# Redesigning a Two-Helix Grip on HPr

The target is phosphocarrier protein HPr.

Target sequence: MVERTVQVASSKGLHARPASLFSQAAAKSGQKVLVAKGAATPVNAASILGIISLGIEHGDELTVTVEGDNEQAVLEELAEFLTTDHDA

Starting binder sequence: SEFNFDGFDEEERELLELILERYEQSGDPHRRAMIIDAIAILAEQADDPGQRRVFEEIYDRLTA

Here is the predicted structure of the unmutated complex.
């Protein structure tokens, strides 16, 4: 299990389109992926409903947790997604 | 006035209710429009036909 806290770079936050792309990437990874905003209860990152429900905004700190055989590579990929401004 | 959440388990219902509450409490038309767009994408990506129908009904209600 690995985890990393990142700041969301997308200037409009993780709204519907980037939330969909992120949740799809998490689902395709084949790993167990959780996302927590601040001290909130973690949600399944593969659930677009879960990700959208967090109301993630620009500059929010998210903790991404990945567990599985490919956990480090998947963590790096997902963290890079969150730290890329998809609204640029 | 209440949506029928057939096809959602308890956790999924709670998550959807949080989204709808955020819509209802927002006075900002931009934030409301972003939530409506999120509902449309949820409908597009729903695997379960029952969930898709609920998301479509919500979308229709919010855009009426």
């Amino acid at each position: 299990m690995v985890e990393r806290t990142v700041q969301v770079a997308s200037s409009k936050g993780l709204h519907a389109r980037p939330a969909s792309l992120f949740s799809q990437a998490a689902a395709k990874s084949g790993q167990k992926v959780l996302v927590a905003k601040g001290a909130a209860t973690p949600v399944n990152a593969a659930s677009i409903l879960g990700i959208i429900s967090l109301g993630i905004e620009h500059g929010d700190e998210l903790t991404v947790t990945v567990e599985g055989d490919n956990e480090q590579a998947v963590l790096e990929e997902l963290a890079e997604f969150l730290t890329t401004d998809h609204d640029a | 006035s209440e949506f029928n959440f057939d096809g959602f388990d308890e956790e999924e219902r709670e998550l959807l209710e949080l989204i709808l509450e955020r819509y209802e409490q927002s006075g900002d038309p931009h934030r409301r429009a972003m939530i409506i767009d999120a509902i449309a994408i949820l409908a597009e990506q729903a695997d379960d036909p029952g969930q898709r129908r609920v998301f479509e009904e919500i979308y229709d209600r919010l855009t009426a």

Every structure and every verdict on binding here is computed from a modelled interface, not measured.

## 1. Four replacements across both helices

What happens when the starting binder takes leucine 15 to lysine, isoleucine 19 to serine, alanine 38 to methionine and isoleucine 41 to tyrosine? Leu15 packs against the target's Leu49 and Ser53, Ile19 against Ile52 and Ser53, Ala38 against Ile52, and Ile41 against Ala16.

Result: The predicted effect is strongly negative, and the starting design remains the current lead. The model finds no trustworthy placement for this mutant, so its contacts can't be read. Putting a charge and a small polar group where two greasy side chains sat may contribute, but the four replacements can't be separated.

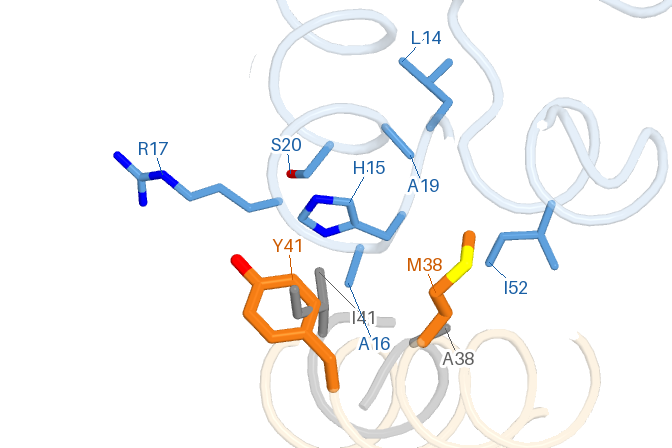
Alanine 38 to methionine and isoleucine 41 to tyrosine near the target's His15, Ala16 and Ile52, with old side chains gray, new ones orange and target residues blue. The close-ups each come from a single predicted structure, whose polar contacts are dashed; only those that persist from model to model count as bonds in the text.

## 2. A new shape at three contact positions

Can the interface absorb isoleucine 19 to phenylalanine, arginine 22 to glutamine and leucine 42 to isoleucine? Ile19 touches the target's Ile52 and Ser53, the Arg22 side chain hydrogen-bonds to the backbone of Ser53, and Leu42 packs on Ile48, Leu49 and Ile52.

Result: Strongly negative is the predicted effect, so the lead stands. The modelled position is again unreliable. Losing arginine's charge and changing two hydrophobic shapes are both plausible causes, and nothing here tells them apart.

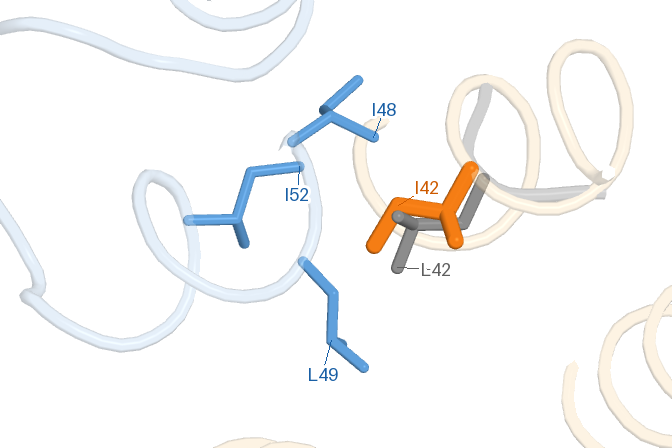
Leucine 42 to isoleucine, laid onto the earlier design's pose, beside the target's Ile48, Leu49 and Ile52.

## 3. Methionine in the middle of helix 2

Would a more flexible side chain serve at position 42? This mutant combines leucine 42 to methionine with aspartate 37 to serine. Leu42 covers the target's Ile48, Leu49 and Ile52, while Asp37 only grazes Ala16.

Result: The predicted effect is strongly negative, and the lead is unchanged. With no dependable pose, the contacts offer no explanation. Methionine is hydrophobic too, so greasiness alone may not be enough at 42, though the serine could share the blame.

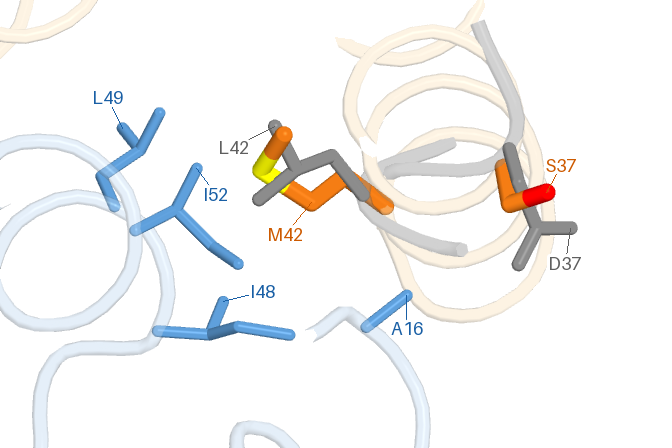
Aspartate 37 to serine and leucine 42 to methionine near the target's Ala16, Ile48, Leu49 and Ile52.

## 4. A charge at position 38

Can alanine 38 to lysine, a single replacement, work where the small Ala38 rests on the target's Ile52?

Result: No confident arrangement survives, and the predicted effect is strongly negative. The lead keeps its alanine. Lysine is long and charged, which probably suits a spot beside a hydrophobic isoleucine poorly.

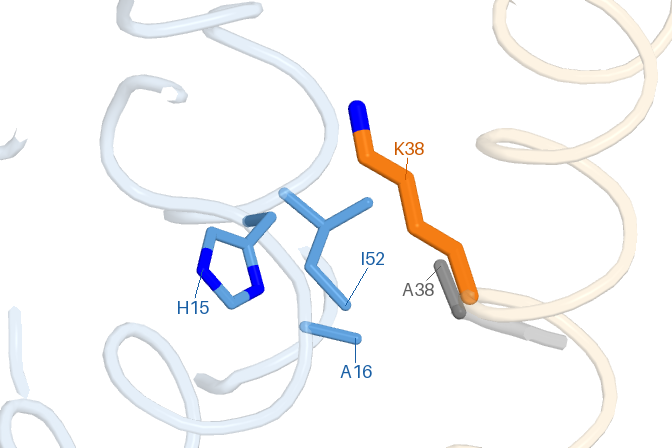
Alanine 38 to lysine near the target's His15, Ala16 and Ile52.

## 5. Trading bulk between neighbors

If position 38 grows, can position 41 shrink to compensate? The mutant carries alanine 38 to phenylalanine and isoleucine 41 to valine. Ala38 touches the target's Ile52, and Ile41 touches Ala16.

Result: The predicted effect is strongly negative, so neither replacement is kept. This time the pose is readable: Phe38 reaches the target's His15, Ala16, Ala19 and Ile52, and Val41 stays on Ala16. Elsewhere, the binder's Leu16 gains Leu49 while Leu15 loses Ser53. These contacts don't explain so poor a verdict; more touching is evidently not the same as a better predicted fit.

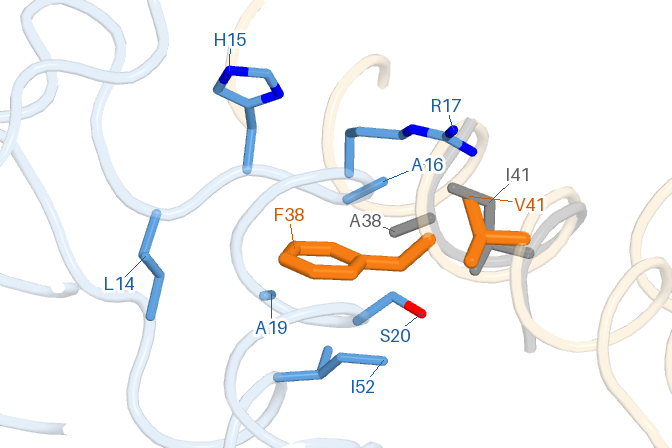
Alanine 38 to phenylalanine and isoleucine 41 to valine near the target's His15, Ala16, Ala19 and Ile52.

## 6. A polar side chain at position 15

Could leucine 15 to asparagine, made alone, suit a spot that borders both the target's hydrophobic Leu49 and its polar Ser53? The leucine packs on both.

Result: The predicted effect is positive, and Asn15 enters the lead. It still packs on both residues and adds a hydrogen bond with Ser53. A polar group that can pair with serine is the likely reason.

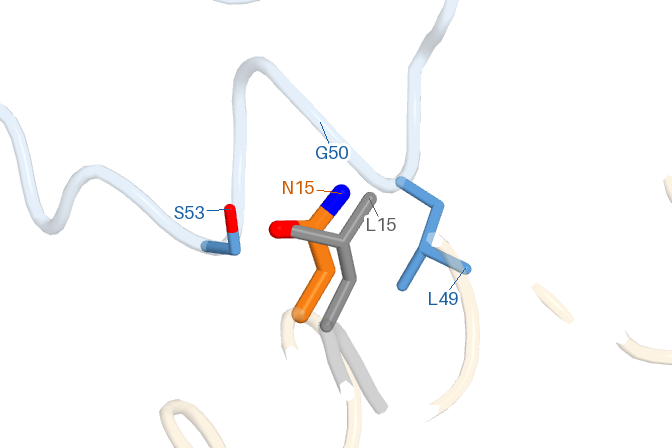
Leucine 15 to asparagine beside the target's Leu49, Gly50 and Ser53.

## 7. Trimming position 16

Does the binder need a large side chain at 16? Leucine 16 to alanine is the only replacement, and the leucine has just a marginal contact with the target's Leu49.

Result: Here the predicted effect is positive, and Ala16 joins the lead. The alanine also makes only marginal contact, but the binder's Phe55 now packs on the target's Leu49. The smaller side chain may leave room for that.

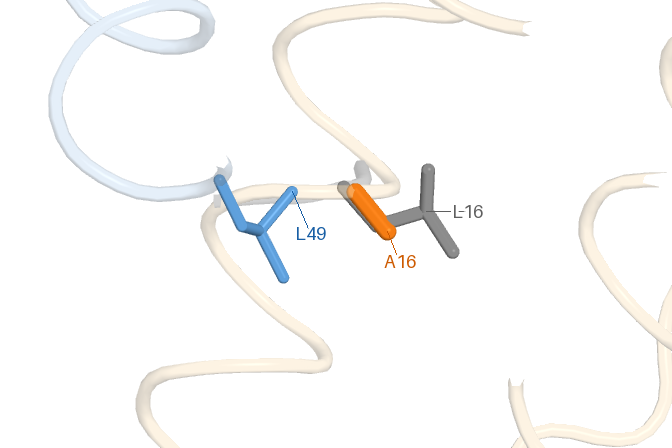
Leucine 16 to alanine beside the target's Leu49.

## 8. Removing the side chain at position 38

What if alanine 38 becomes glycine, with nothing else altered? Ala38 packs on the target's Ile52.

Result: The predicted effect is strongly negative, and alanine 38 stays. The model loses its firm placement of the binder. Glycine gives up the methyl group and tends to loosen helices, either of which may matter.

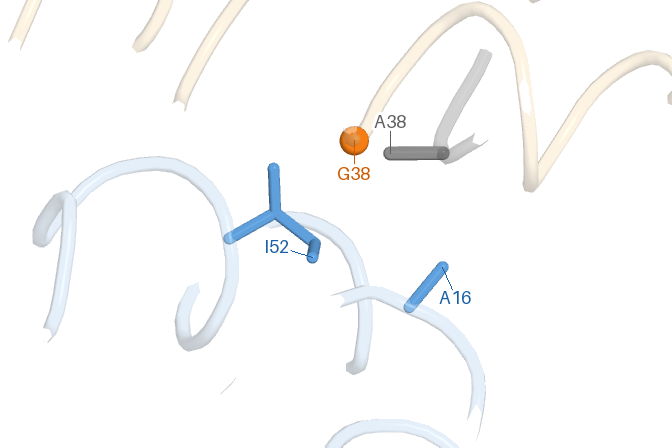
Alanine 38 to glycine near the target's Ala16 and Ile52.

## 9. Reversing polarity at several positions

Can polar and hydrophobic groups trade places? This mutant has leucine 18 to threonine, isoleucine 19 to threonine, alanine 38 to tyrosine and glutamine 45 to isoleucine. Leu18 skims the target's Ser53, Ile19 packs on Ile52 and Ser53, Ala38 sits on Ile52, and Gln45 hydrogen-bonds to Ser20.

Result: A strongly negative predicted effect leaves the lead as it was. No reliable pose remains. Less hydrophobic surface at 19 and more bulk at 38 are reasonable suspects, but the group can't be untangled.

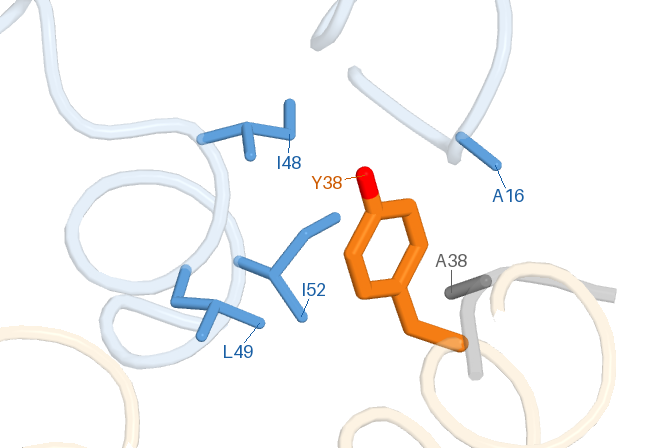
Alanine 38 to tyrosine near the target's Ala16, Ile48, Leu49 and Ile52.

## 10. Two positions away from the target

Do residues outside the interface matter? Glutamate 14 to arginine and alanine 64 to glutamine both change positions without a steady target contact.

Result: The predicted effect is positive, and both replacements are carried forward. Neither new side chain gains a steady contact, so the interface doesn't explain the improvement or show which one matters.

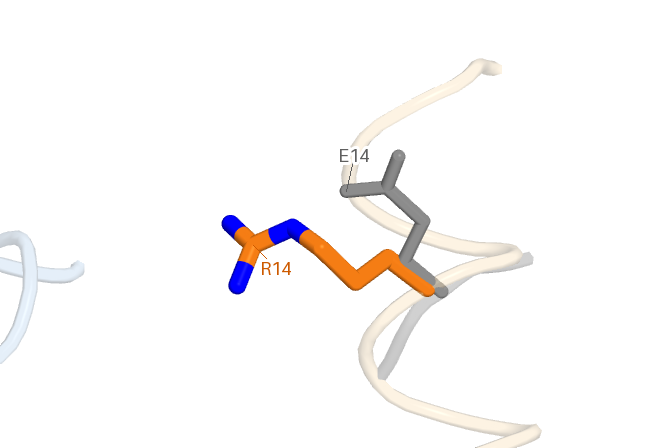
Glutamate 14 to arginine, with no target residue close enough to be drawn.

## 11. Methionine at position 19

Can isoleucine 19 to methionine, on its own, hold the target's Ile52 and Ser53 as the isoleucine does?

Result: The predicted effect is negative, though less severe than a collapse, and isoleucine stays. Met19 keeps Ile52 but loses Ser53. The binder's Ala16 now packs on Leu49, while Glu12 loses Leu49 and Leu42 loses Ile52. The more flexible side chain probably fills this spot less well.

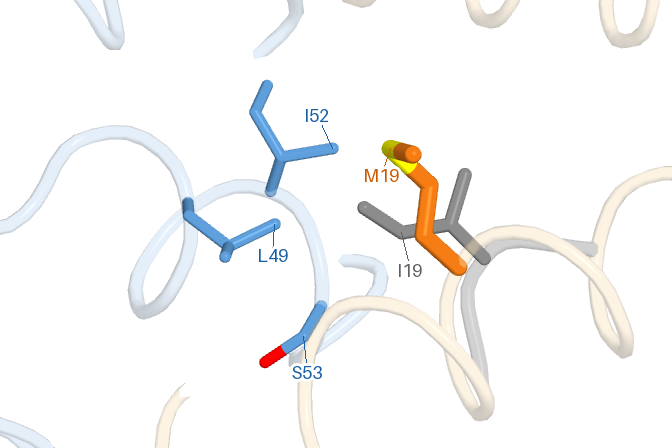
Isoleucine 19 to methionine near the target's Leu49, Ile52 and Ser53.

## 12. Small changes at the margins

Is there anything to gain at the edges? The mutant combines aspartate 9 to serine, leucine 18 to alanine and aspartate 28 to serine. Only Leu18 comes near the target, lightly touching Ser53.

Result: The predicted effect is neutral, and the lead is kept unchanged. Ala18 touches Ser53 just as lightly, and the two serines make no steady contact. That fits positions with little role in the interface.

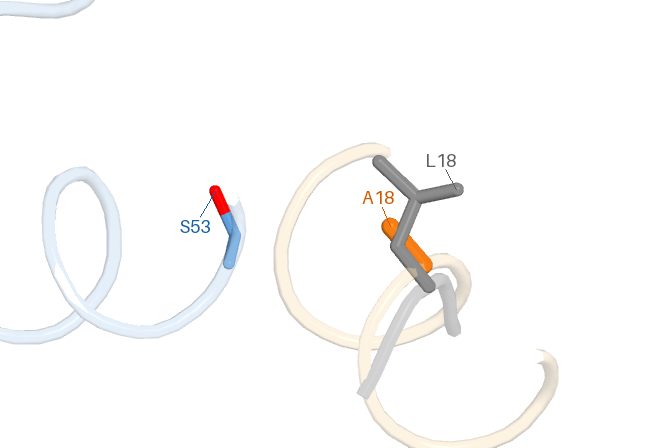
Leucine 18 to alanine beside the target's Ser53.

## 13. Glycine 38 in new company

Does glycine at 38 fare differently alongside other replacements? It arrives with phenylalanine 3 to tyrosine, leucine 18 to alanine and arginine 31 to methionine. Phe3 has no steady target contact, Leu18 grazes Ser53, Arg31 forms a salt bridge with the target's Glu57, and Ala38 packs on Ile52.

Result: The predicted effect is positive, and all four enter the lead. Met31 packs on the target's Gly55 and Glu57, while Gly38 only brushes Ala16 and Ile52. Asn15 adds Gly50, and the binder's His30 side chain hydrogen-bonds to the backbone of Lys12. On the debit side, Met34 loses Lys12 and Asp28 lies near the like-charged Glu57. Methionine's hydrophobic contact may offset the lost salt bridge, but credit belongs to the group.

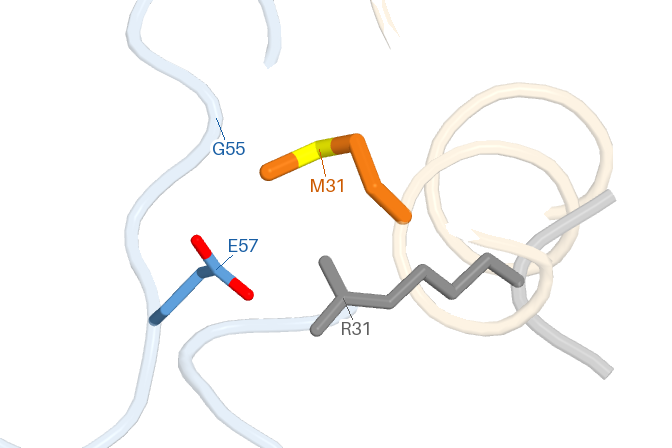
Arginine 31 to methionine beside the target's Gly55 and Glu57.

## 14. An aromatic ring at position 41

With glycine at 38, can position 41 carry a larger group? The mutant has isoleucine 41 to phenylalanine, glutamine 25 to arginine and isoleucine 35 to leucine. Ile41 packs on the target's Ala16; the other two have no steady contact.

Result: The predicted effect is positive, and all three replacements are kept. Phe41 covers the target's Ala16, Ser20 and Ile48, and Leu35 lightly meets Ile52 and Gly55. Arg25 still touches nothing steadily. Gln45 loses its hydrogen bond to Ser20, and Arg22 its contact with Gly55. The wider hydrophobic reach of Phe41 is a likely contributor, though not an isolated one.

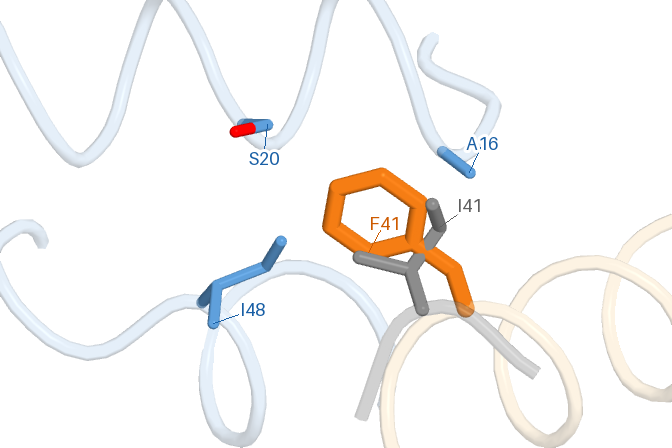
Isoleucine 41 to phenylalanine near the target's Ala16, Ser20 and Ile48.

## 15. Moving the bulk from 41 to 38

Can the large side chain sit at 38 instead? This mutant has glycine 38 to tryptophan, phenylalanine 41 to valine and glutamate 11 to threonine. Gly38 brushes the target's Ala16 and Ile52, Phe41 packs on Ala16, Ser20 and Ile48, and Glu11 grazes Asn44.

Result: The predicted effect is strongly negative, and the lead is retained. The binder has no credible placement. Crowding from tryptophan and the loss of Phe41's ring are both possible reasons.

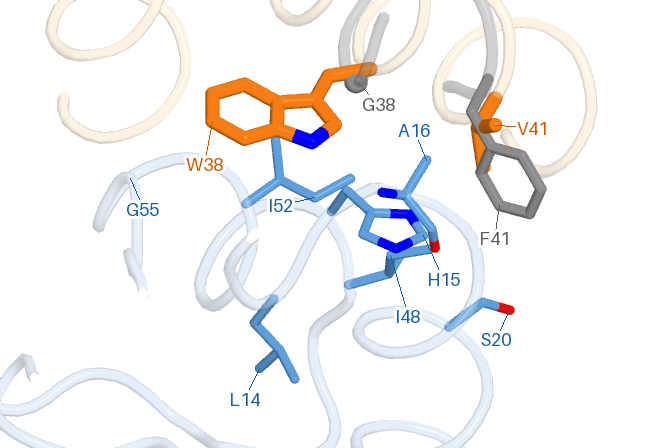
Glycine 38 to tryptophan and phenylalanine 41 to valine near the target's Ala16, Ser20, Ile48 and Ile52.

## 16. A charge at position 42

Will the interface accept leucine 42 to arginine, together with asparagine 15 to serine, alanine 18 to proline and leucine 35 to alanine? Leu42 packs on the target's Ile48, Leu49 and Ile52, Asn15 on Leu49 and Gly50; Ala18 and Leu35 make only light contacts.

Result: Once more the predicted effect is strongly negative, and none of the four is adopted. The pose can't be trusted. A charge facing hydrophobic residues is one likely problem, and proline within a helix is another.

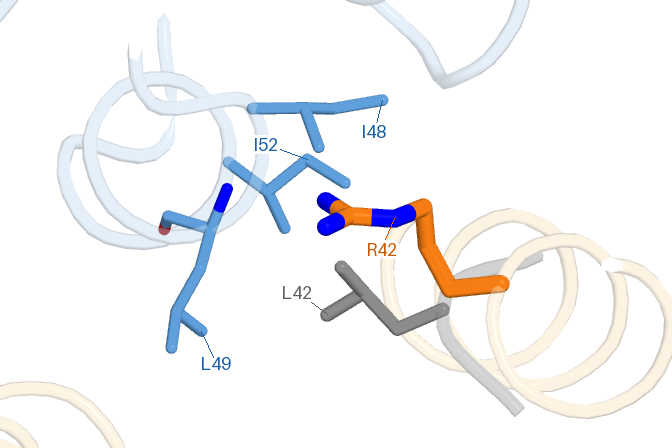
Leucine 42 to arginine, laid onto the earlier design's pose, beside the target's Ile48, Leu49 and Ile52.

## The final design

The overall best is the mutant from trial 14, with a large predicted improvement over the start.

Final binder sequence: SEYNFDGFDEEERRNAEAILERYERSGDPHMRAMLIDGIAFLAEQADDPGQRRVFEEIYDRLTQ

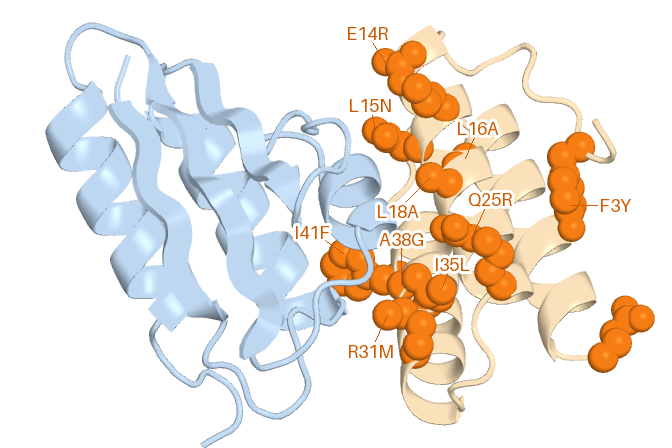
The whole final complex, with the target pale blue, the binder pale orange and the side chains that differ from the start as orange spheres.

## What this target wants from a binder

The predictions favor a hydrophobic core facing the target's Ile48, Leu49 and Ile52. Leucine at 42 is the safest choice: isoleucine, methionine and arginine all appear in failed mutants, though always with other replacements. Isoleucine suits 19, where methionine alone does worse.

At 15, asparagine earns its place by itself, combining contact with Leu49 and a polar character suited to the nearby Ser53. Alanine at 16 is also favored on its own. Keeping Arg22 looks prudent, since its side chain bonds to the target's backbone and the one mutant lacking it fails.

Positions 38 and 41 are best considered together. Large or charged side chains at 38 fail in every mutant that has them. Glycine there fails alone but belongs to a later successful group, so its value appears to depend on context. Phenylalanine at 41 is part of another successful group, whereas tyrosine and valine occur only in failures.

Near Gly55 and Glu57, methionine at 31 is a promising replacement for arginine, though it was never tested alone. The main things to avoid are charge against the hydrophobic patch and bulk at 38.